Designing a minibinder against a bacterial DUF1272 domain-containing protein

Our target is a bacterial DUF1272 domain-containing protein, with this sequence: MKVLLRSKITCSECGHQKEEEMPTNACQFFYYCESCGMLLRPKAGDCCVFCSYGSVPCPPVQQGSCAC

We start from this minibinder: SPPNEGLSLEEKVERFKAIMRENRPQLKEALGEEELSEEEIDEIIDEVIERGRKRAKKRNFEKFIDQLVEMAEESIPQALQAFKVIYEAVMKQ

Predicted starting complex, target first:
């Protein structure tokens, strides 16, 4: 199974979308929206911002791990 | 009821900055800037907040500062991690 490394994150405050390259060996807990200046953190139950707001989950989750 | 509200926005900004200054060694380590003087790290704290102010709409800047203060009061390590993400977004791009 090929791990996807790019995800389109959607800001929950303003709807701005940006394609980001995800870290392969870490869960990212904060994301700063460059459009509206909001700091995003994962929704309850998610381990990273890509799982909450991205088009695909972060690489560790894709591979069956959630070490966040 | 939430404690609101004896603090103005600018008092909250200064509260967050004070917490970061009280934790300069840990902040320098988190940012990978361990060689900076105390003056230099204080300038970075100020500049990061000011760039955040310039990028955010007024209401979002208020929410942003509320988040940072709340985070810093609950968990210094978490506040440092959040600050690092903001620093990289506003200073290194």
């Amino acid at each position: 199974m090929k791990v996807l490394l790019r995800s389109k994150i959607t800001c929950s405050e303003c709807g701005h979308q940006k394609e980001e390259e995800m870290p392969t060996n870490a869960c990212q807990f904060f994301y700063y929206c460059e459009s509206c200046g909001m700091l995003l953190r994962p929704k309850a139950g998610d381990c990273c911002v890509f799982c909450s707001y991205g088009s695909v989950p972060c690489p560790p989750v894709q591979q069956g791990s959630c070490a966040c | 009821s939430p404690p609101n509200e004896g603090l103005s926005l600018e008092e909250k900004v200064e509260r967050f900055k004070a917490i970061m200054r009280e934790n300069r060694p840990q902040l320098k380590e988190a940012l990978g800037e361990e060689e900076l003087s105390e003056e230099e790290i204080d300038e970075i704290i100020d500049e990061v907040i000011e760039r955040g102010r310039k990028r955010a709409k007024k209401r979002n800047f208020e929410k942003f500062i509320d988040q940072l203060v709340e985070m810093a009061e609950e968990s210094i390590p978490q506040a440092l991690q959040a600050f690092k993400v903001i620093y990289e977004a506003v200073m290194k791009q």

Every structure here is computed, and every verdict on binding comes from a prediction rather than a measurement.

We begin with two mutations in the binder, Lys57Val/Val90Phe, for which predicted binding is lower. Lys57, in a loop, grazes the target's Cys36, and Val90, on helix 4, rests against the target's Tyr32. The variant cannot be placed on the target with any confidence. A bulky ring may crowd Tyr32, but we cannot separate the two mutations, and we keep neither.

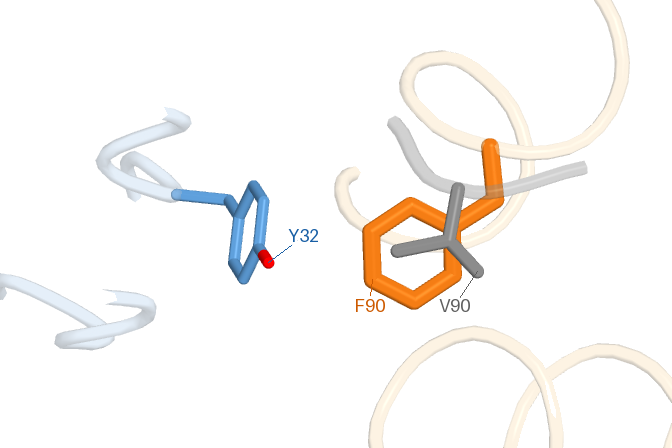
Val90Phe beside the target's Tyr32, with the old side chain in gray, the new one in orange and target residues in blue. Only one of the repeated predictions is pictured each time, with dashes for its possible hydrogen bonds; the text counts only contacts that most of the models share.

Round two, Lys63Tyr, is a predicted step back from the current lead, still our starting design. This helix 3 lysine forms a salt bridge with the target's Glu13 and leans on its Met38. Tyrosine has no positive charge and holds neither contact. New hydrogen bonds appear elsewhere, but apparently do not compensate.

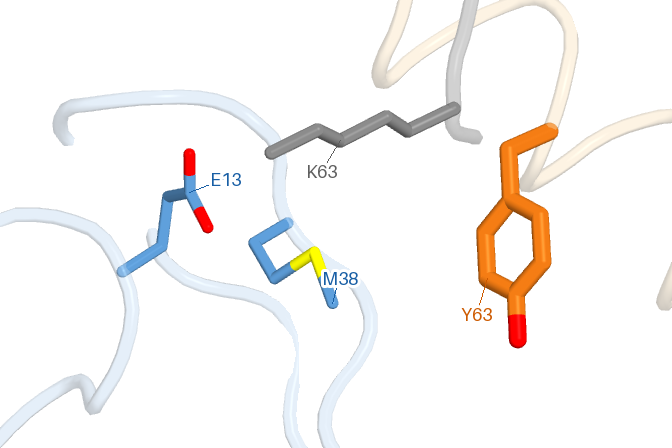
Lys63Tyr with the target's Glu13 and Met38.

If the binder acquires Gln78Met/Val90Ser, the complex is expected to be more stable. Both sit on helix 4. Methionine lies against the target's Phe30 as glutamine did, offering the ring a greasier partner, while the small serine only brushes Tyr32. The binder's Arg55 gains a hydrogen bond to the backbone of the target's Glu34, and its Asn60 loses one to the backbone of Cys36. Either mutation could be responsible for the gain, and both enter the current lead.

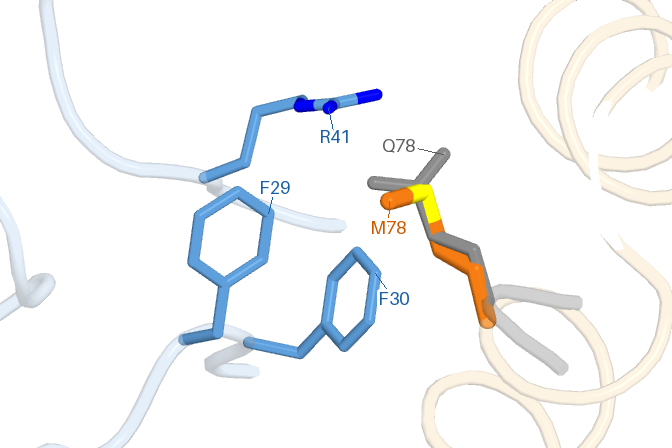
Gln78Met with the target's Phe29, Phe30 and Arg41.

With Ala89Val, modelled engagement of the target intensifies. Alanine here on helix 4 touches the target's Tyr32; valine keeps that contact and also reaches Glu34. Its extra methyl groups probably fill spare room beside the ring. This time one mutation earns the credit, and we carry it forward.

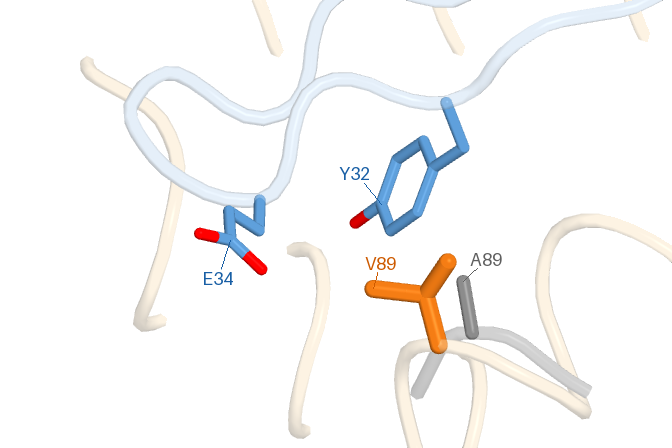
Ala89Val with the target's Tyr32 and Glu34.

The Leu68Met/Ala82Leu variant is predicted to bind more weakly than the current lead. On helix 3, position 68 gives up a faint contact with the target's Leu39. On helix 4, Leu82 reaches Leu39 as well as Phe30, but the binder's Gln81 loses Phe30, Ile86 loses Leu39 and Lys63 loses Met38. Perhaps the larger side chain props the surfaces apart.

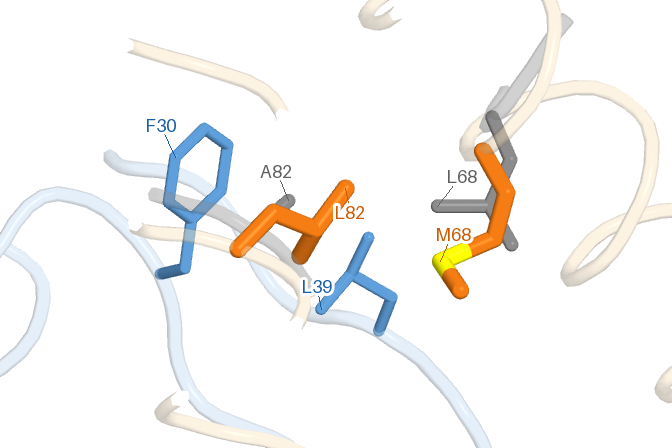
Ala82Leu and Leu68Met with the target's Phe30 and Leu39.

For Phe64Ala/Gln67Met/Ser75Asn, computed binding is higher. On helix 3, position 64 gives up its ring contact with the target's Tyr32 and merely skims Gly37. Position 67 trades a hydrogen bond to the backbone of the target's Leu39 for nonpolar contact with that residue. Position 75, in a loop, stays off the target.

Meanwhile the binder's Arg55 lets go of Tyr32 and Glu34, and its Lys57 and Asn60 form hydrogen bonds to the backbone of the target's Cys36. Removing the ring may let this region settle differently, though no mutation is tested alone. All three join the current lead.

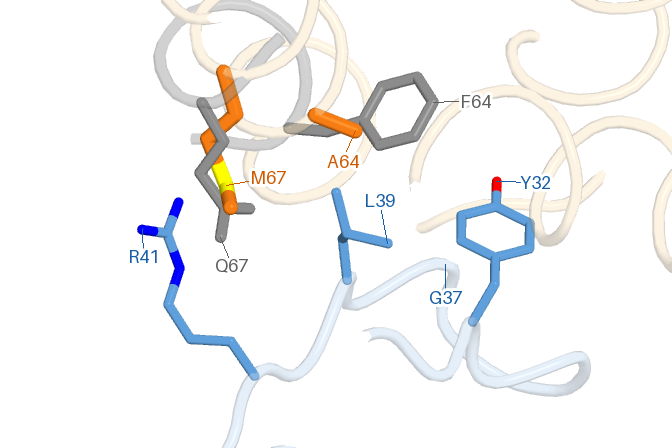
Gln67Met and Phe64Ala with the target's Tyr32, Gly37, Leu39 and Arg41.

Round seven, Val48Thr, brings no real predicted change from the current lead. Neither of these similarly shaped side chains on helix 2 holds on to the target. The binder's Arg55 returns to the target's Tyr32 and Glu34 while Lys57 leaves Cys36, so the two arrangements may be roughly equivalent. We keep valine.

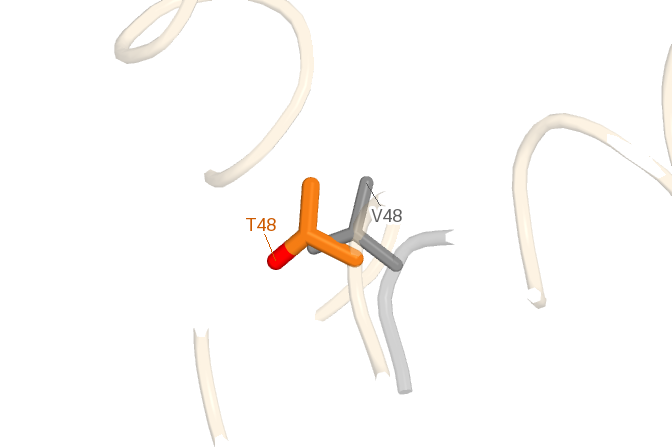
Val48Thr, with no target residue near enough to be drawn.

Give the binder Val13Ile/Lys63Arg/Ser90Val, and the modelled complex is about as stable as before. Position 13, on helix 1, is away from the interface. Lys63 by now only grazes the target's Met38, and arginine restores the salt bridge to Glu13, yet with no net benefit. Valine at 90 brushes Tyr32 just as serine does, which suggests that serine is not essential. The current lead stands.

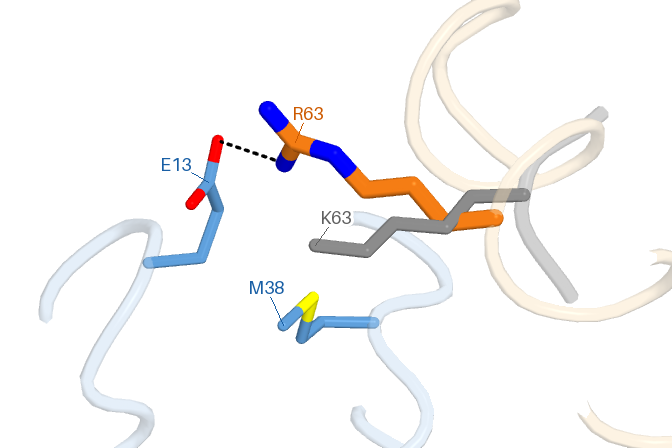
Lys63Arg with the target's Glu13 and Met38.

With Val85Ala, predicted engagement wanes. Both residues on helix 4 touch the target's Phe30, and the binder's Met78 even gains a contact with Phe29. But alanine offers less nonpolar surface, so it probably leaves a gap that valine fills.

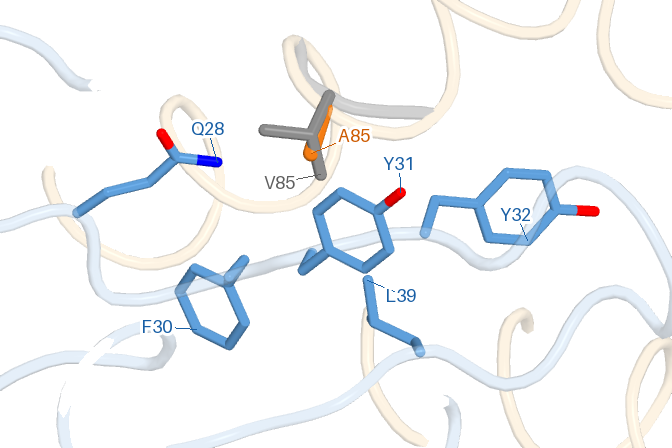
Val85Ala among the target's Gln28, Phe30, Tyr31, Tyr32 and Leu39.

The Gly52Ala/Ala64Pro variant is expected to bind far more weakly than the current lead. Position 52, on helix 2, still skims the target's Tyr32, and position 64 still skims Gly37. However, the binder's Lys57 and Asn60 both lose their hydrogen bonds to the Cys36 backbone, while Arg55 swings back to Tyr32 and Glu34. Proline lacks the amide hydrogen a helix relies on and may distort helix 3, although the added methyl at 52 could also matter.

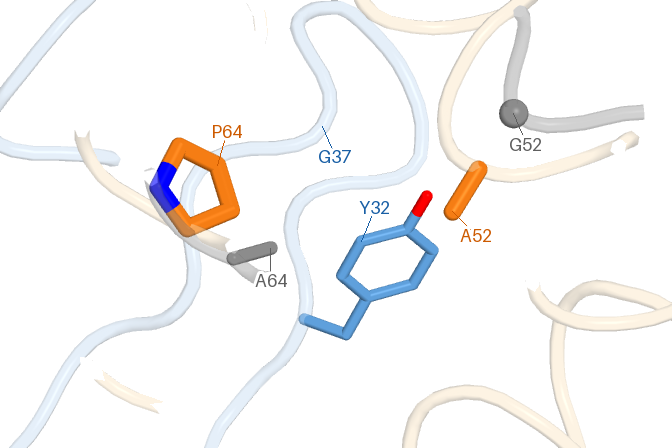
Ala64Pro and Gly52Ala with the target's Tyr32 and Gly37.

For Met67Gln/Met78Gln/Val89Ala, three returns to starting residues, predicted binding is lower. The glutamines still touch the target's Leu39 and Phe30, respectively, but are more polar partners. Alanine keeps Tyr32 and loses Glu34. That undoes the gain of round four and could be explanation enough, so we learn little about the methionines.

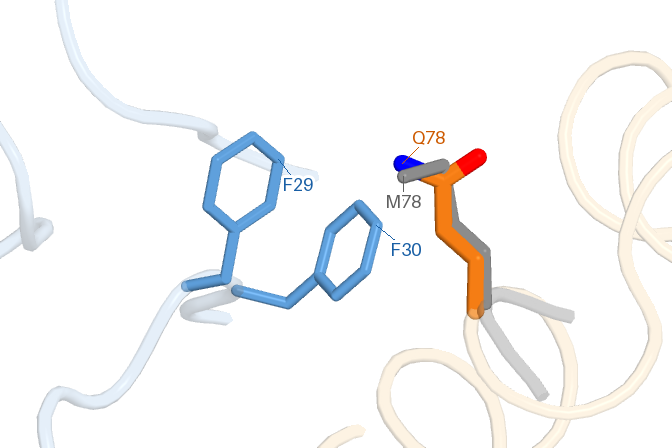
Met78Gln with the target's Phe29 and Phe30.

Round twelve, Met71Leu/Met78Gln, comes out level with the current lead in the prediction. Leucine on helix 3 preserves the nonpolar contact with the target's Phe30, and Gln78 touches both Phe29 and Phe30. Unless the two mutations offset each other, neither position strictly needs methionine. We leave both as they were.

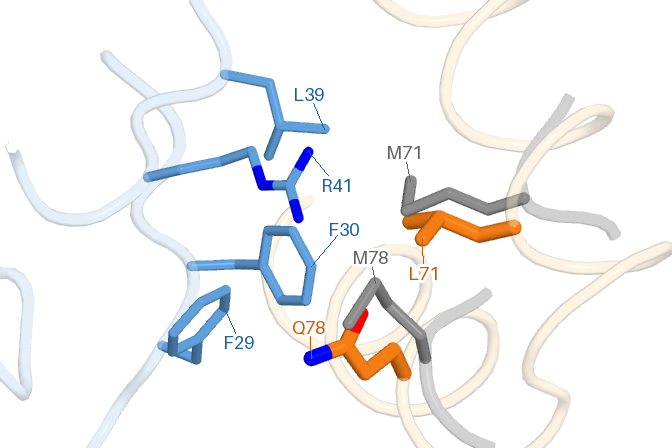
Met78Gln and Met71Leu with the target's Phe29, Phe30, Leu39 and Arg41.

If we introduce Lys57Leu/Met78Ile/Val85Phe, the complex is predicted to be much less stable. Leu57 retains the contact and hydrogen bond with the target's Cys36, which makes sense for a bond between backbones. Ile78 touches the target's Phe29 and Phe30. Phe85, though, abandons Phe30 for Gln28, Tyr31 and Tyr32. The ring may be too large for valine's place, just as alanine seems too small, but the other mutations may share the blame.

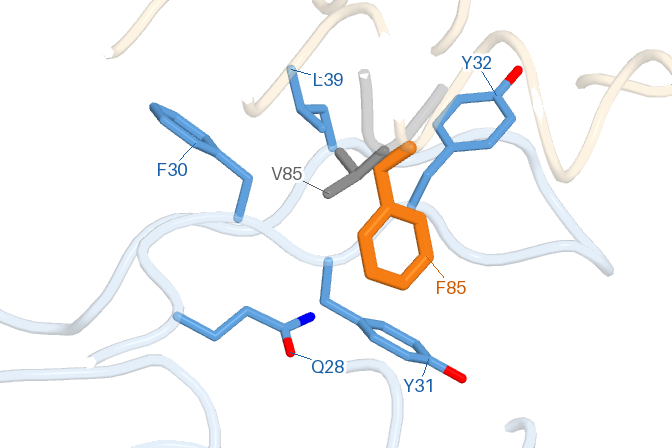
Val85Phe among the target's Gln28, Phe30, Tyr31, Tyr32 and Leu39.

With Lys63Arg alone, computed engagement persists essentially unchanged. Lysine grazes the target's Met38, and arginine finds no lasting partner. The salt bridge of round eight does not reappear, so it seems a dispensable feature at this stage. We keep lysine.

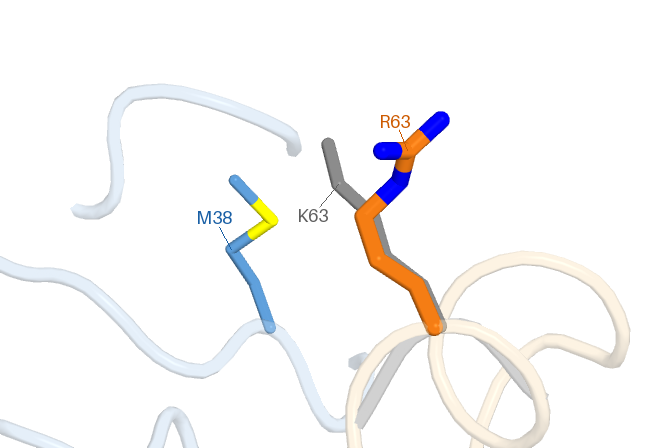
Lys63Arg beside the target's Met38.

The Asn23His/Ala56Ser/Val89Ala variant should, by prediction, bind far more weakly than the current lead. Position 23, on helix 1, stays clear of the target. Ala56, in a loop, sits lightly against the target's Tyr32, Cys36 and Gly37, and serine there makes a hydrogen bond to Tyr32. Ala89 again loses Glu34. That loss probably contributes, and a hydroxyl may be awkward in this close space, but the contacts do not explain so large a drop.

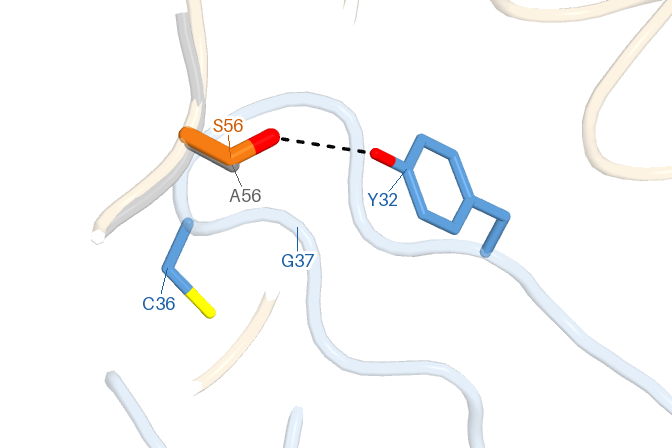
Ala56Ser with the target's Tyr32, Cys36 and Gly37.

For Ala56Leu/Lys57Arg/Met78Ile, predicted binding is much lower. No reliable placement on the target emerges, so we have no new contacts to read. Leucine may not fit where alanine meets the target's Tyr32, Cys36 and Gly37, and could disturb the neighboring backbone bond from position 57. Ile78 also appeared in the large drop of round thirteen, so it remains a suspect too.

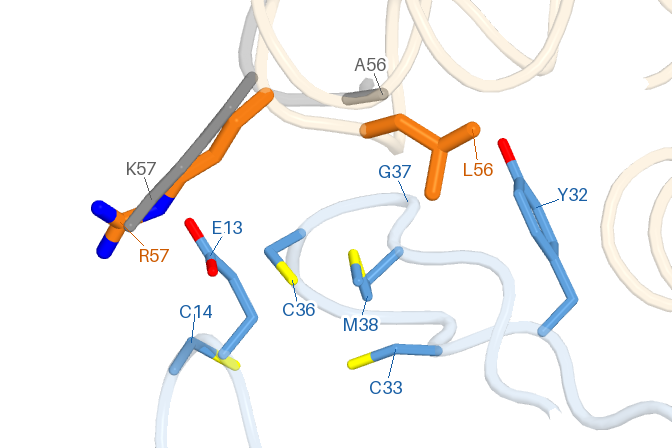
Lys57Arg and Ala56Leu, laid onto the earlier design's pose, near the target's Glu13, Tyr32, Cys36, Gly37 and Met38.

Our best design is therefore the one from round six, carrying Phe64Ala/Gln67Met/Ser75Asn/Gln78Met/Ala89Val/Val90Ser. Its interface is modelled with confidence, and it is predicted to bind far better than the start. Here is its sequence: SPPNEGLSLEEKVERFKAIMRENRPQLKEALGEEELSEEEIDEIIDEVIERGRKRAKKRNFEKAIDMLVEMAEENIPMALQAFKVIYEVSMKQ

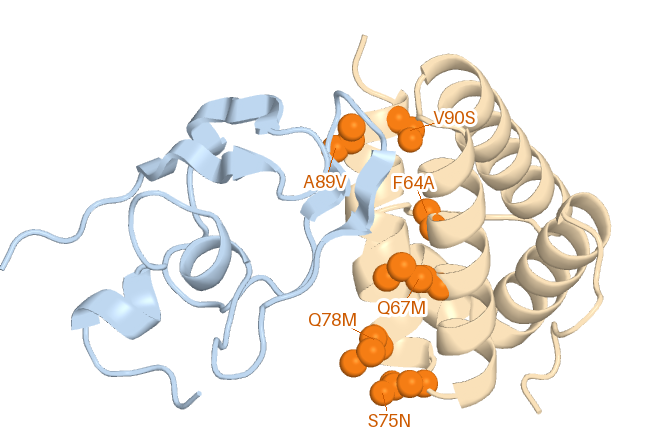
The final complex, with the target in pale blue, the binder in pale orange and side chains that differ from the start as orange spheres.

So what does this target want? The predictions favor a largely nonpolar face on helices 3 and 4, fitted to the target's Phe30, Tyr32 and Leu39. The binder's Met71, Met78, Gln81, Ala82 and Val85 surround Phe30, Met67 meets Leu39, Ile86 spans Leu39 and Tyr32, and Val89 covers Tyr32 and Glu34. At the polar edge, the backbone of the binder's Lys57 and its Asn60 hydrogen-bond to the backbone of the target's Cys36.

The clearest preferences are for valine over alanine at 85 and 89. Leucine at 71 and glutamine at 78 appear tolerated together, and lysine or arginine serves at 63, where tyrosine is disfavored. With less certainty, because these mutations came in groups, the predictions favor alanine at 56, 64 and 82, and argue against proline at 64, isoleucine at 78 and phenylalanine at 85 or 90. Above all, they favor side chains sized to the available space, since an extra contact or hydrogen bond is no guarantee of a better design.